# Substitutions in an antibody Fv modelled against a tick BEN domain-containing protein

The starting design is an antibody Fv that sits across a short strand and neighbouring helices of its target, a BEN domain-containing protein from hard ticks (Ixodidae). All structures and binding effects described here are computed, not measured.

Target: MQVHLGSDIHIPADKWQRLIDEPKDTLFVRKAAKAIWGLQNLYNRSITGTACRRYLYKGGGPGTSVKKALTPTKLQALKSAFEQHLEKYPSKVQNTKRRSNVNRYLADMLKVLKR

Starting design: VH: EVQLQESGPSLVKPSQTLSLTCSVTGDSGSRLYWSWIRKFPGNKLEYMGYIFFGGTTNYHPSLKSRISITRDTSKNQYYLQLNSVTTEDTATYYCASFLLDVWGAGTTVTVSS VL: DIVLTQSPATLSVTPGDSVSLSCRASQSVRDYLHWYQQKSHESPRLLIKYASTLESGIPSRFSGSGSGTDFTLSINSVETEDFGMYFCQQRLSAPWTFGGGTKLEIK

This is the structural model for those sequences.
């Protein structure tokens, strides 16, 4: 069974249940990304995409390695799901601070997957 | 904080359509899914289905031909329609959050001539 | 459909007794088994999620165990407010189903 997160985005209902019951911010973000994109589709990605900074004016052509951005509609679905998580699991940390960490948690996860 | 309340008629005649409203308060709009459940006389519980706030639904297979769950997001209200009711649809009807951690107070509907 | 069979149907006890309620699934639900309490004229209340995780605000005298097909809700030292109906629910496989309930009543 699949649950719908938007017109294009579905995840398994058993994974969605576990996700919305995850109390830790970092684990929530990691599980959400894995469920929404799949581990394979997270490989070699970045949040906004890499501007090509691999120009080697001394020795090479442009664009030897470019990371694709995370799909914007999927990223928005993750952030919307995170709002439900914030409401369910209050913390001493302000919610504005918790929201600001989402991109960092995603970036950290994407770095680990590169290995 | 999140509160749900069911409303609608307490008596419906056979072959008519049962229509109920779930009013949601105290939700910041972060919850994406809402459920309908019913409890029959004799304490049998049945999960009827859910609605995604964007309109997508999932229904219990035995109800699929008769059930409709809809919403008005501007009012934060969710609606249950059950067509062609019989006395076997007499039950207490609840709306709830997706994982059934928050329930409405319930409303009892009797289907009788 | 996954059938959940609860036993006993009725359990008569004195406050202070410790009790165990059984829920058996017709096929594995892994740990996607949840327990609810419903007192007279009240809505169901979630007690235990995922077989053994206590819901926030539920007294520690409640506990759950099991996985796969055999599950147990335990109440250590029953209190007078604990009398009522207890239901198990599976949410692994659609349609999501409930057990028939166990009535916990005063002896």

Numbering is sequential along each chain. The light chain lies mainly against the target helix carrying D14, Q17, R18 and D21. Heavy-chain CDR-H3 reaches target V3, W16, Q17, I20 and K88, while CDR-H2 covers the strand around H4 and CDR-H1 meets the helix carrying E83, Q84 and E87. Each mutant is made from and compared with the working design, meaning the best so far.

## Light-chain D31Y

Light-chain D31, in CDR-L1, forms a salt bridge with target R18. The D31Y change seems to hurt predicted binding badly and is discarded. The mutant has no reliable pose, but tyrosine lacks the charge that complements arginine, which is a likely cause.

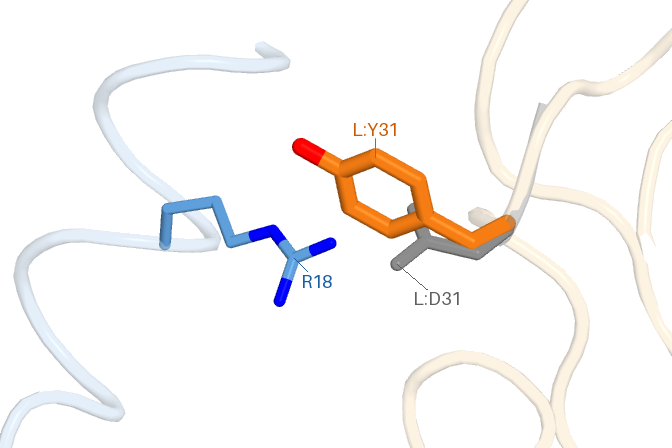
Light-chain D31Y is overlaid on the starting pose beside target R18, with the old side chain gray, the new one orange and the target blue. The close-ups each come from a single predicted structure, whose polar contacts are dashed; the discussion ignores those that don't recur across predictions.

## Heavy-chain F53P

Heavy-chain F53, in CDR-H2, has no persistent contact with the target. In terms of predicted binding, F53P is a step backward, and the starting design stays. The complex cannot be modelled with confidence, and no lost contact at this position explains why.

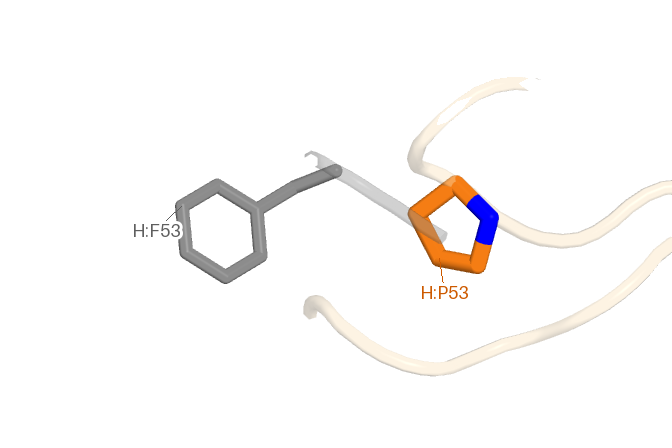
Heavy-chain F53P is shown with no target residue near enough to draw.

## Light-chain Y32H and R91T

Light-chain Y32 (CDR-L1) lies against target D14, Q17 and R18 and hydrogen-bonds to the D14 backbone. Light-chain R91 (CDR-L3) rests on target Q17 and hydrogen-bonds to it through backbone and side chain. Predicted affinity after Y32H and R91T stands far below that of the working design, so neither is kept. No dependable pose emerges. Both replacements are smaller and may leave the helix poorly covered, though their effects cannot be separated here.

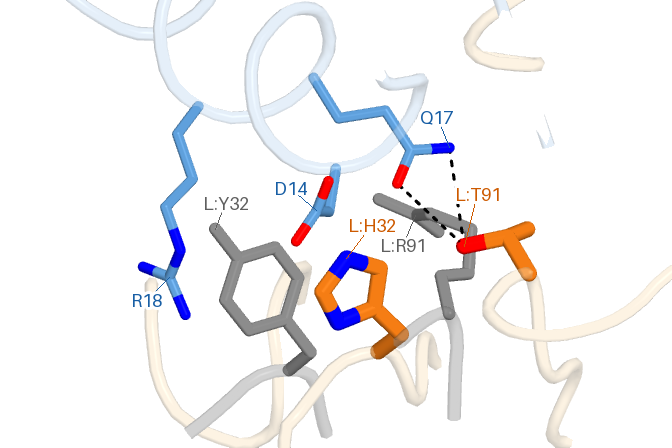
Light-chain Y32H and R91T are shown with target D14, Q17 and R18.

## Heavy-chain G26S and F52S

Heavy-chain G26 (CDR-H1) grazes target E87, and heavy-chain F52 (CDR-H2) packs against target H4, L5 and G6. With G26S and F52S, the modelled association is stronger, and this mutant becomes the working design. Heavy-chain S26 makes no lasting contact and S52 only brushes target H4. Heavy-chain Y33 gains packing on target V3, while S28 loses a hydrogen bond to target E87. Removing the bulky ring may let the loops settle differently, but neither substitution can be credited alone.

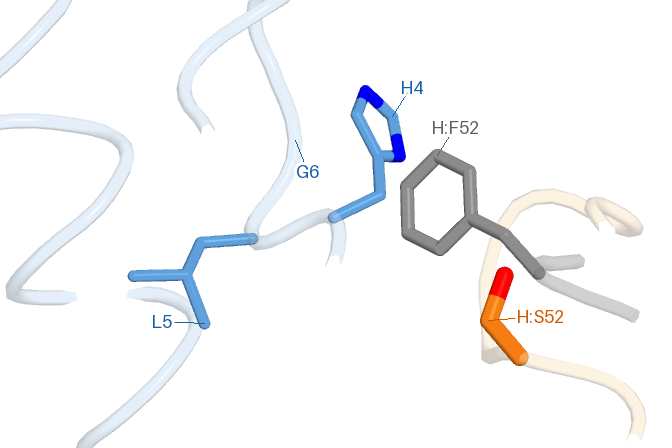
Heavy-chain F52S is shown with target H4, L5 and G6.

## Heavy-chain Y33L

Heavy-chain Y33, in CDR-H1, packs against target V3 and Q84 and hydrogen-bonds to the H4 backbone. According to the prediction, Y33L makes the Fv about equally good at holding the target, and tyrosine stays. Leucine makes only light contact with V3 and Q84, which suggests that the ring and its hydrogen bond are dispensable.

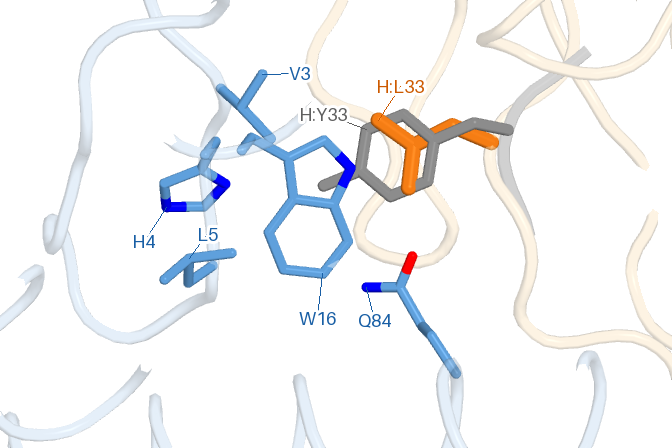
Heavy-chain Y33L is shown with target V3, H4, L5, W16 and Q84.

## Heavy-chain L32F and L99Q

Heavy-chain L32 (CDR-H1) rests against target Q84, and heavy-chain L99 (CDR-H3) against target Q17 and I20. The computed effect of L32F with L99Q is strongly detrimental, and both are dropped. The mutant's placement is uncertain. The larger ring or the long polar side chain might fit poorly, but either or both could be responsible.

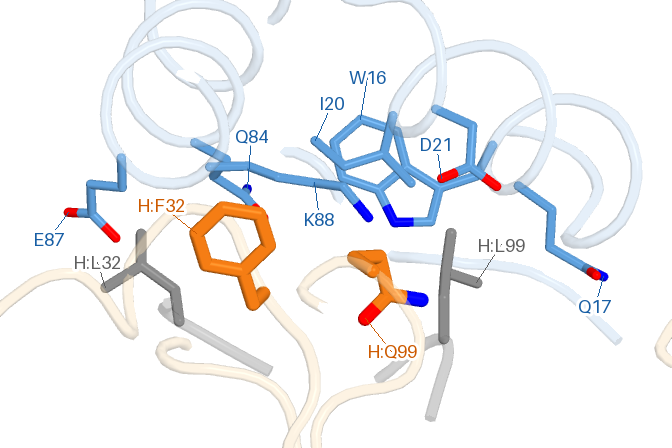
Heavy-chain L32F and L99Q are overlaid on the working design's pose near target W16, Q17, I20, D21, Q84, E87 and K88.

## Heavy-chain F53P with S26 and S52 present

Heavy-chain F53 still has no regular target contact. This time F53P seems to help predicted binding, and it joins the working design. Proline just reaches target Q84. Heavy-chain Y33 adds packing on target W16, and heavy-chain R31 gains a salt bridge with target E83, although it also nears the like-charged target R99. The benefit is probably indirect: proline restricts the backbone, and the resulting loop shape may suit serine at position 52 better than phenylalanine.

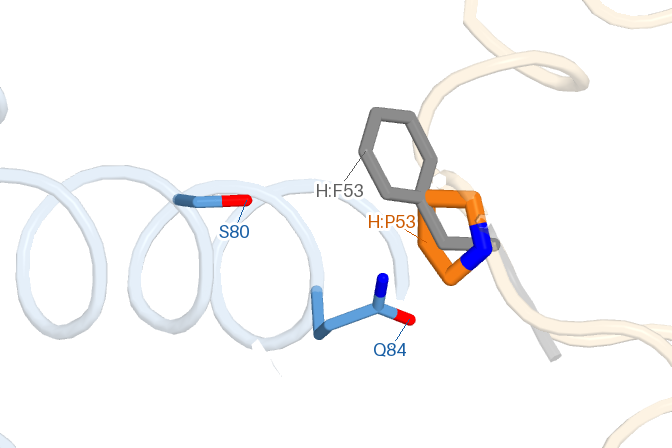
Heavy-chain F53P is shown with target S80 and Q84.

## Heavy-chain L99N

Heavy-chain L99 contacts target Q17 and I20 through packing alone. For predicted binding, L99N is an improvement and is carried forward. Asparagine keeps that packing and hydrogen-bonds to target D21 and the Q17 backbone, while heavy-chain F98 gains contact with target V3 and Q17. Light-chain K49 loses its salt bridge to target D21, which now lies near the like-charged heavy-chain D101. A leucine-sized amide apparently satisfies this polar stretch of helix well enough to outweigh those costs.

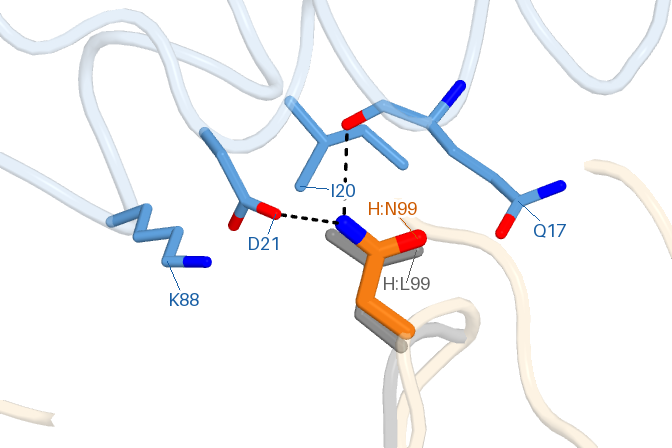
Heavy-chain L99N is shown with target Q17, I20, D21 and K88.

## Heavy-chain D101Q

Heavy-chain D101, in CDR-H3, forms a salt bridge with target K88 while lying close to the acidic target D21. Computed affinity after D101Q falls below that of the working design, so aspartate stays. Glutamine scarcely meets K88, and heavy-chain N99 loses its packing on target Q17. The salt bridge appears to be worth more than relief from the nearby repulsion.

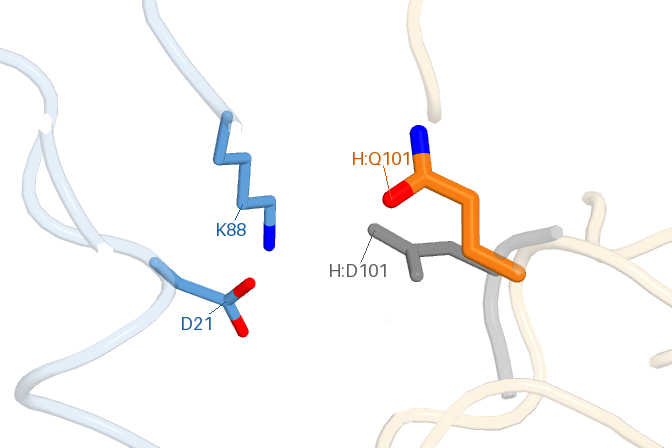
Heavy-chain D101Q is shown with target D21 and K88.

## Heavy-chain S26G and N99L

In the working design, heavy-chain S26 now hydrogen-bonds to target E87, and heavy-chain N99 to target D21 and the Q17 backbone. With the reversions S26G and N99L, the modelled association is weaker, and neither is adopted. Those hydrogen bonds vanish, as does the packing of heavy-chain F98 on target V3 and Q17, while light-chain K49 regains target D21. The result agrees with the benefit of L99N alone but leaves the contribution of S26 unresolved.

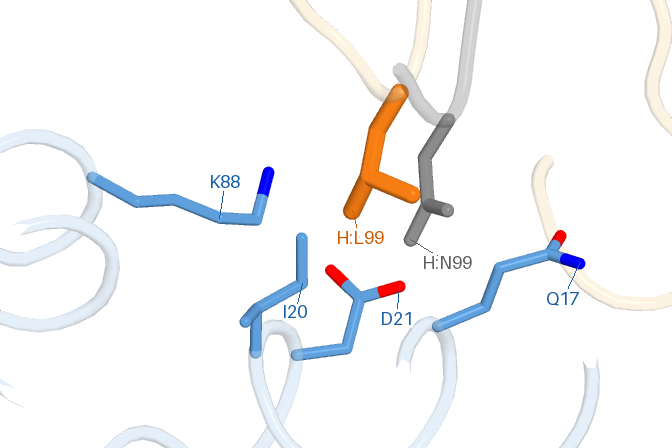
Heavy-chain N99L is shown with target Q17, I20, D21 and K88.

## Heavy-chain S28G

Heavy-chain S28, in CDR-H1, lies against target E87 and hydrogen-bonds to it. The prediction rates S28G as no better or worse at holding the target, and serine is retained. Glycine keeps only a glancing contact with E87. The hydroxyl may be redundant, since heavy-chain S26 also engages that glutamate.

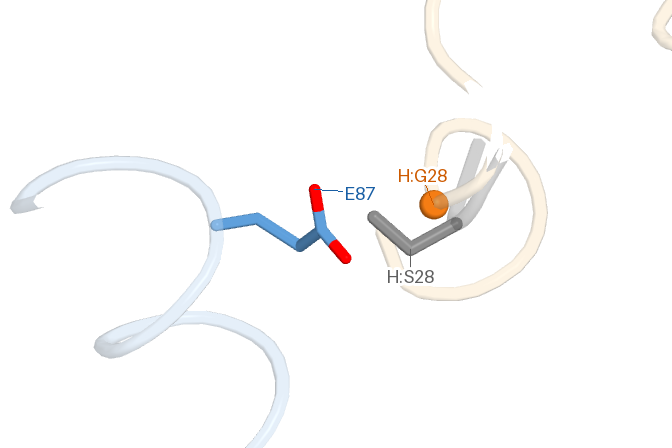
Heavy-chain S28G is shown with target E87.

## Light-chain R91M

Light-chain R91 packs against and hydrogen-bonds to target Q17. The predicted effect of R91M is severely detrimental, and it is rejected. No trustworthy pose results. Methionine offers a long side chain without arginine's hydrogen-bond donors, so the polar end probably matters. Losing it could also account for the earlier result with R91T.

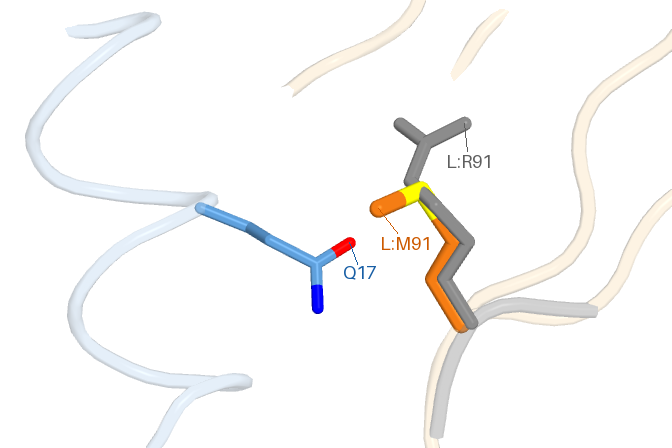
Light-chain R91M is overlaid on the working design's pose beside target Q17.

## Heavy-chain Y50F

Heavy-chain Y50, in CDR-H2, skims target M1, Q2 and V3. The Y50F change seems to do little to predicted binding and is not kept. Phenylalanine still brushes M1 and V3, so the hydroxyl probably contributes little at this loose contact.

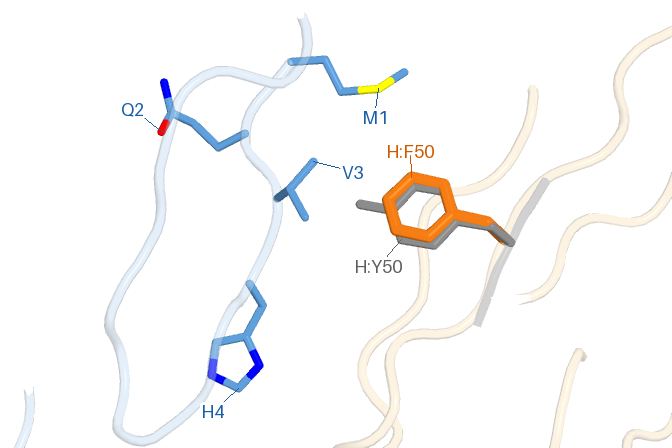
Heavy-chain Y50F is shown with target M1, Q2, V3 and H4.

## Heavy-chain Y33M

Heavy-chain Y33 now packs against target V3, W16 and Q84 and keeps its hydrogen bond to the H4 backbone. In predicted binding, Y33M is neither a clear gain nor a loss, and the working design stands. Methionine packs only on V3. Heavy-chain Y50 gains packing on target M1, and heavy-chain Y50 and S52 hydrogen-bond to the backbones of target Q2 and H4, respectively. Heavy-chain F98 and N99 lose packing on target I20, and heavy-chain S28 loses its hydrogen bond to target E87. These shifts may cancel, and, as with leucine, the position appears tolerant.

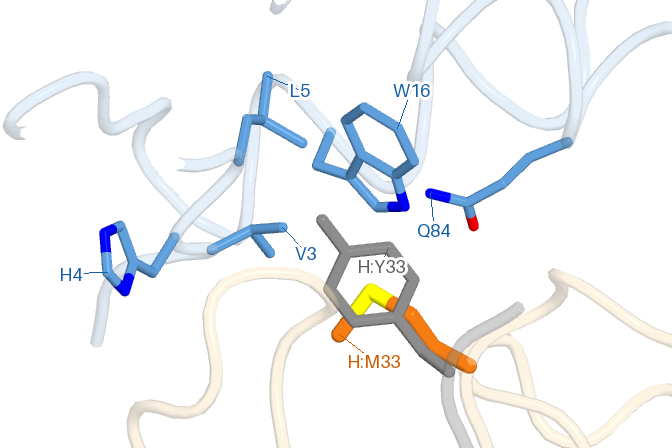
Heavy-chain Y33M is shown with target V3, H4, L5, W16 and Q84.

## Heavy-chain L32Q and light-chain W96F

Heavy-chain L32 packs against target Q84 and E87, and light-chain W96 (CDR-L3) against target M1. Expected affinity after L32Q and W96F stands far below that of the working design, and both are discarded. Glutamine trades the packing for a hydrogen bond to E87, while phenylalanine still contacts M1. Heavy-chain Y50 gains packing on target M1, and light-chain Y50 a hydrogen bond to the target R18 backbone. These contacts do not readily explain so large a loss. Leucine's fit may matter, as L32F also hints, but neither mutant isolates it.

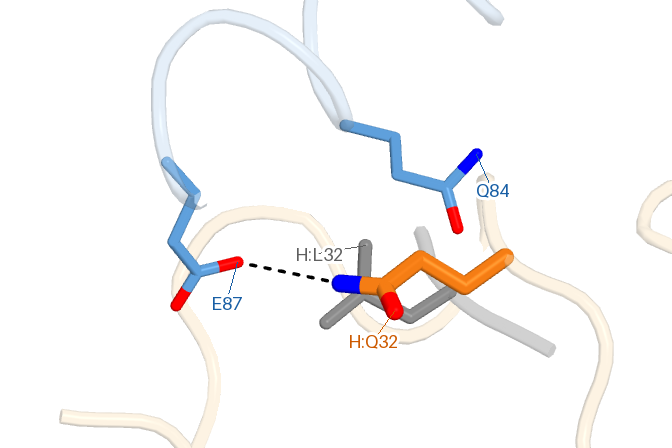
Heavy-chain L32Q is shown with target Q84 and E87.

## The resulting design and the target's preferences

The best design carries heavy-chain G26S, F52S, F53P and L99N with the original light chain. It is predicted to bind far better than the start, with a confidently modelled interface.

Final design: VH: EVQLQESGPSLVKPSQTLSLTCSVTSDSGSRLYWSWIRKFPGNKLEYMGYISPGGTTNYHPSLKSRISITRDTSKNQYYLQLNSVTTEDTATYYCASFNLDVWGAGTTVTVSS VL: DIVLTQSPATLSVTPGDSVSLSCRASQSVRDYLHWYQQKSHESPRLLIKYASTLESGIPSRFSGSGSGTDFTLSINSVETEDFGMYFCQQRLSAPWTFGGGTKLEIK

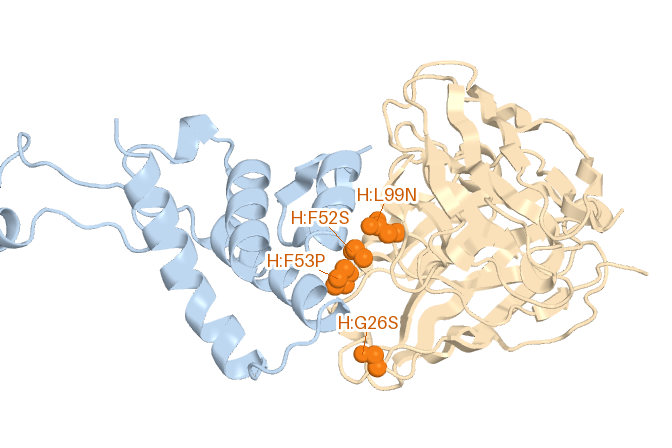
The final complex is shown with the target pale blue, the Fv pale orange and side chains that differ from the start as orange spheres.

The predictions favor polar, charge-matched partners along the target helix from D14 to D21. The clearest preferences are for arginine at light-chain 91 against target Q17, aspartate at light-chain 31 against target R18, and asparagine at heavy-chain 99 against target Q17 and D21. Aspartate at heavy-chain 101 is also preferred, opposite target K88. Light-chain Y32 and Y50 cover the D14–D21 helix, and heavy-chain F98 supplies nonpolar packing on target V3, W16 and I20, though none was varied alone.

Heavy-chain positions 28, 33 and 50 tolerate the substitutions tried, and proline at heavy-chain 53 is favored only in the background containing S26 and S52. The predictions argue against removing the charges at light-chain 31 and 91 or heavy-chain 101 and, less certainly, against replacing heavy-chain L32.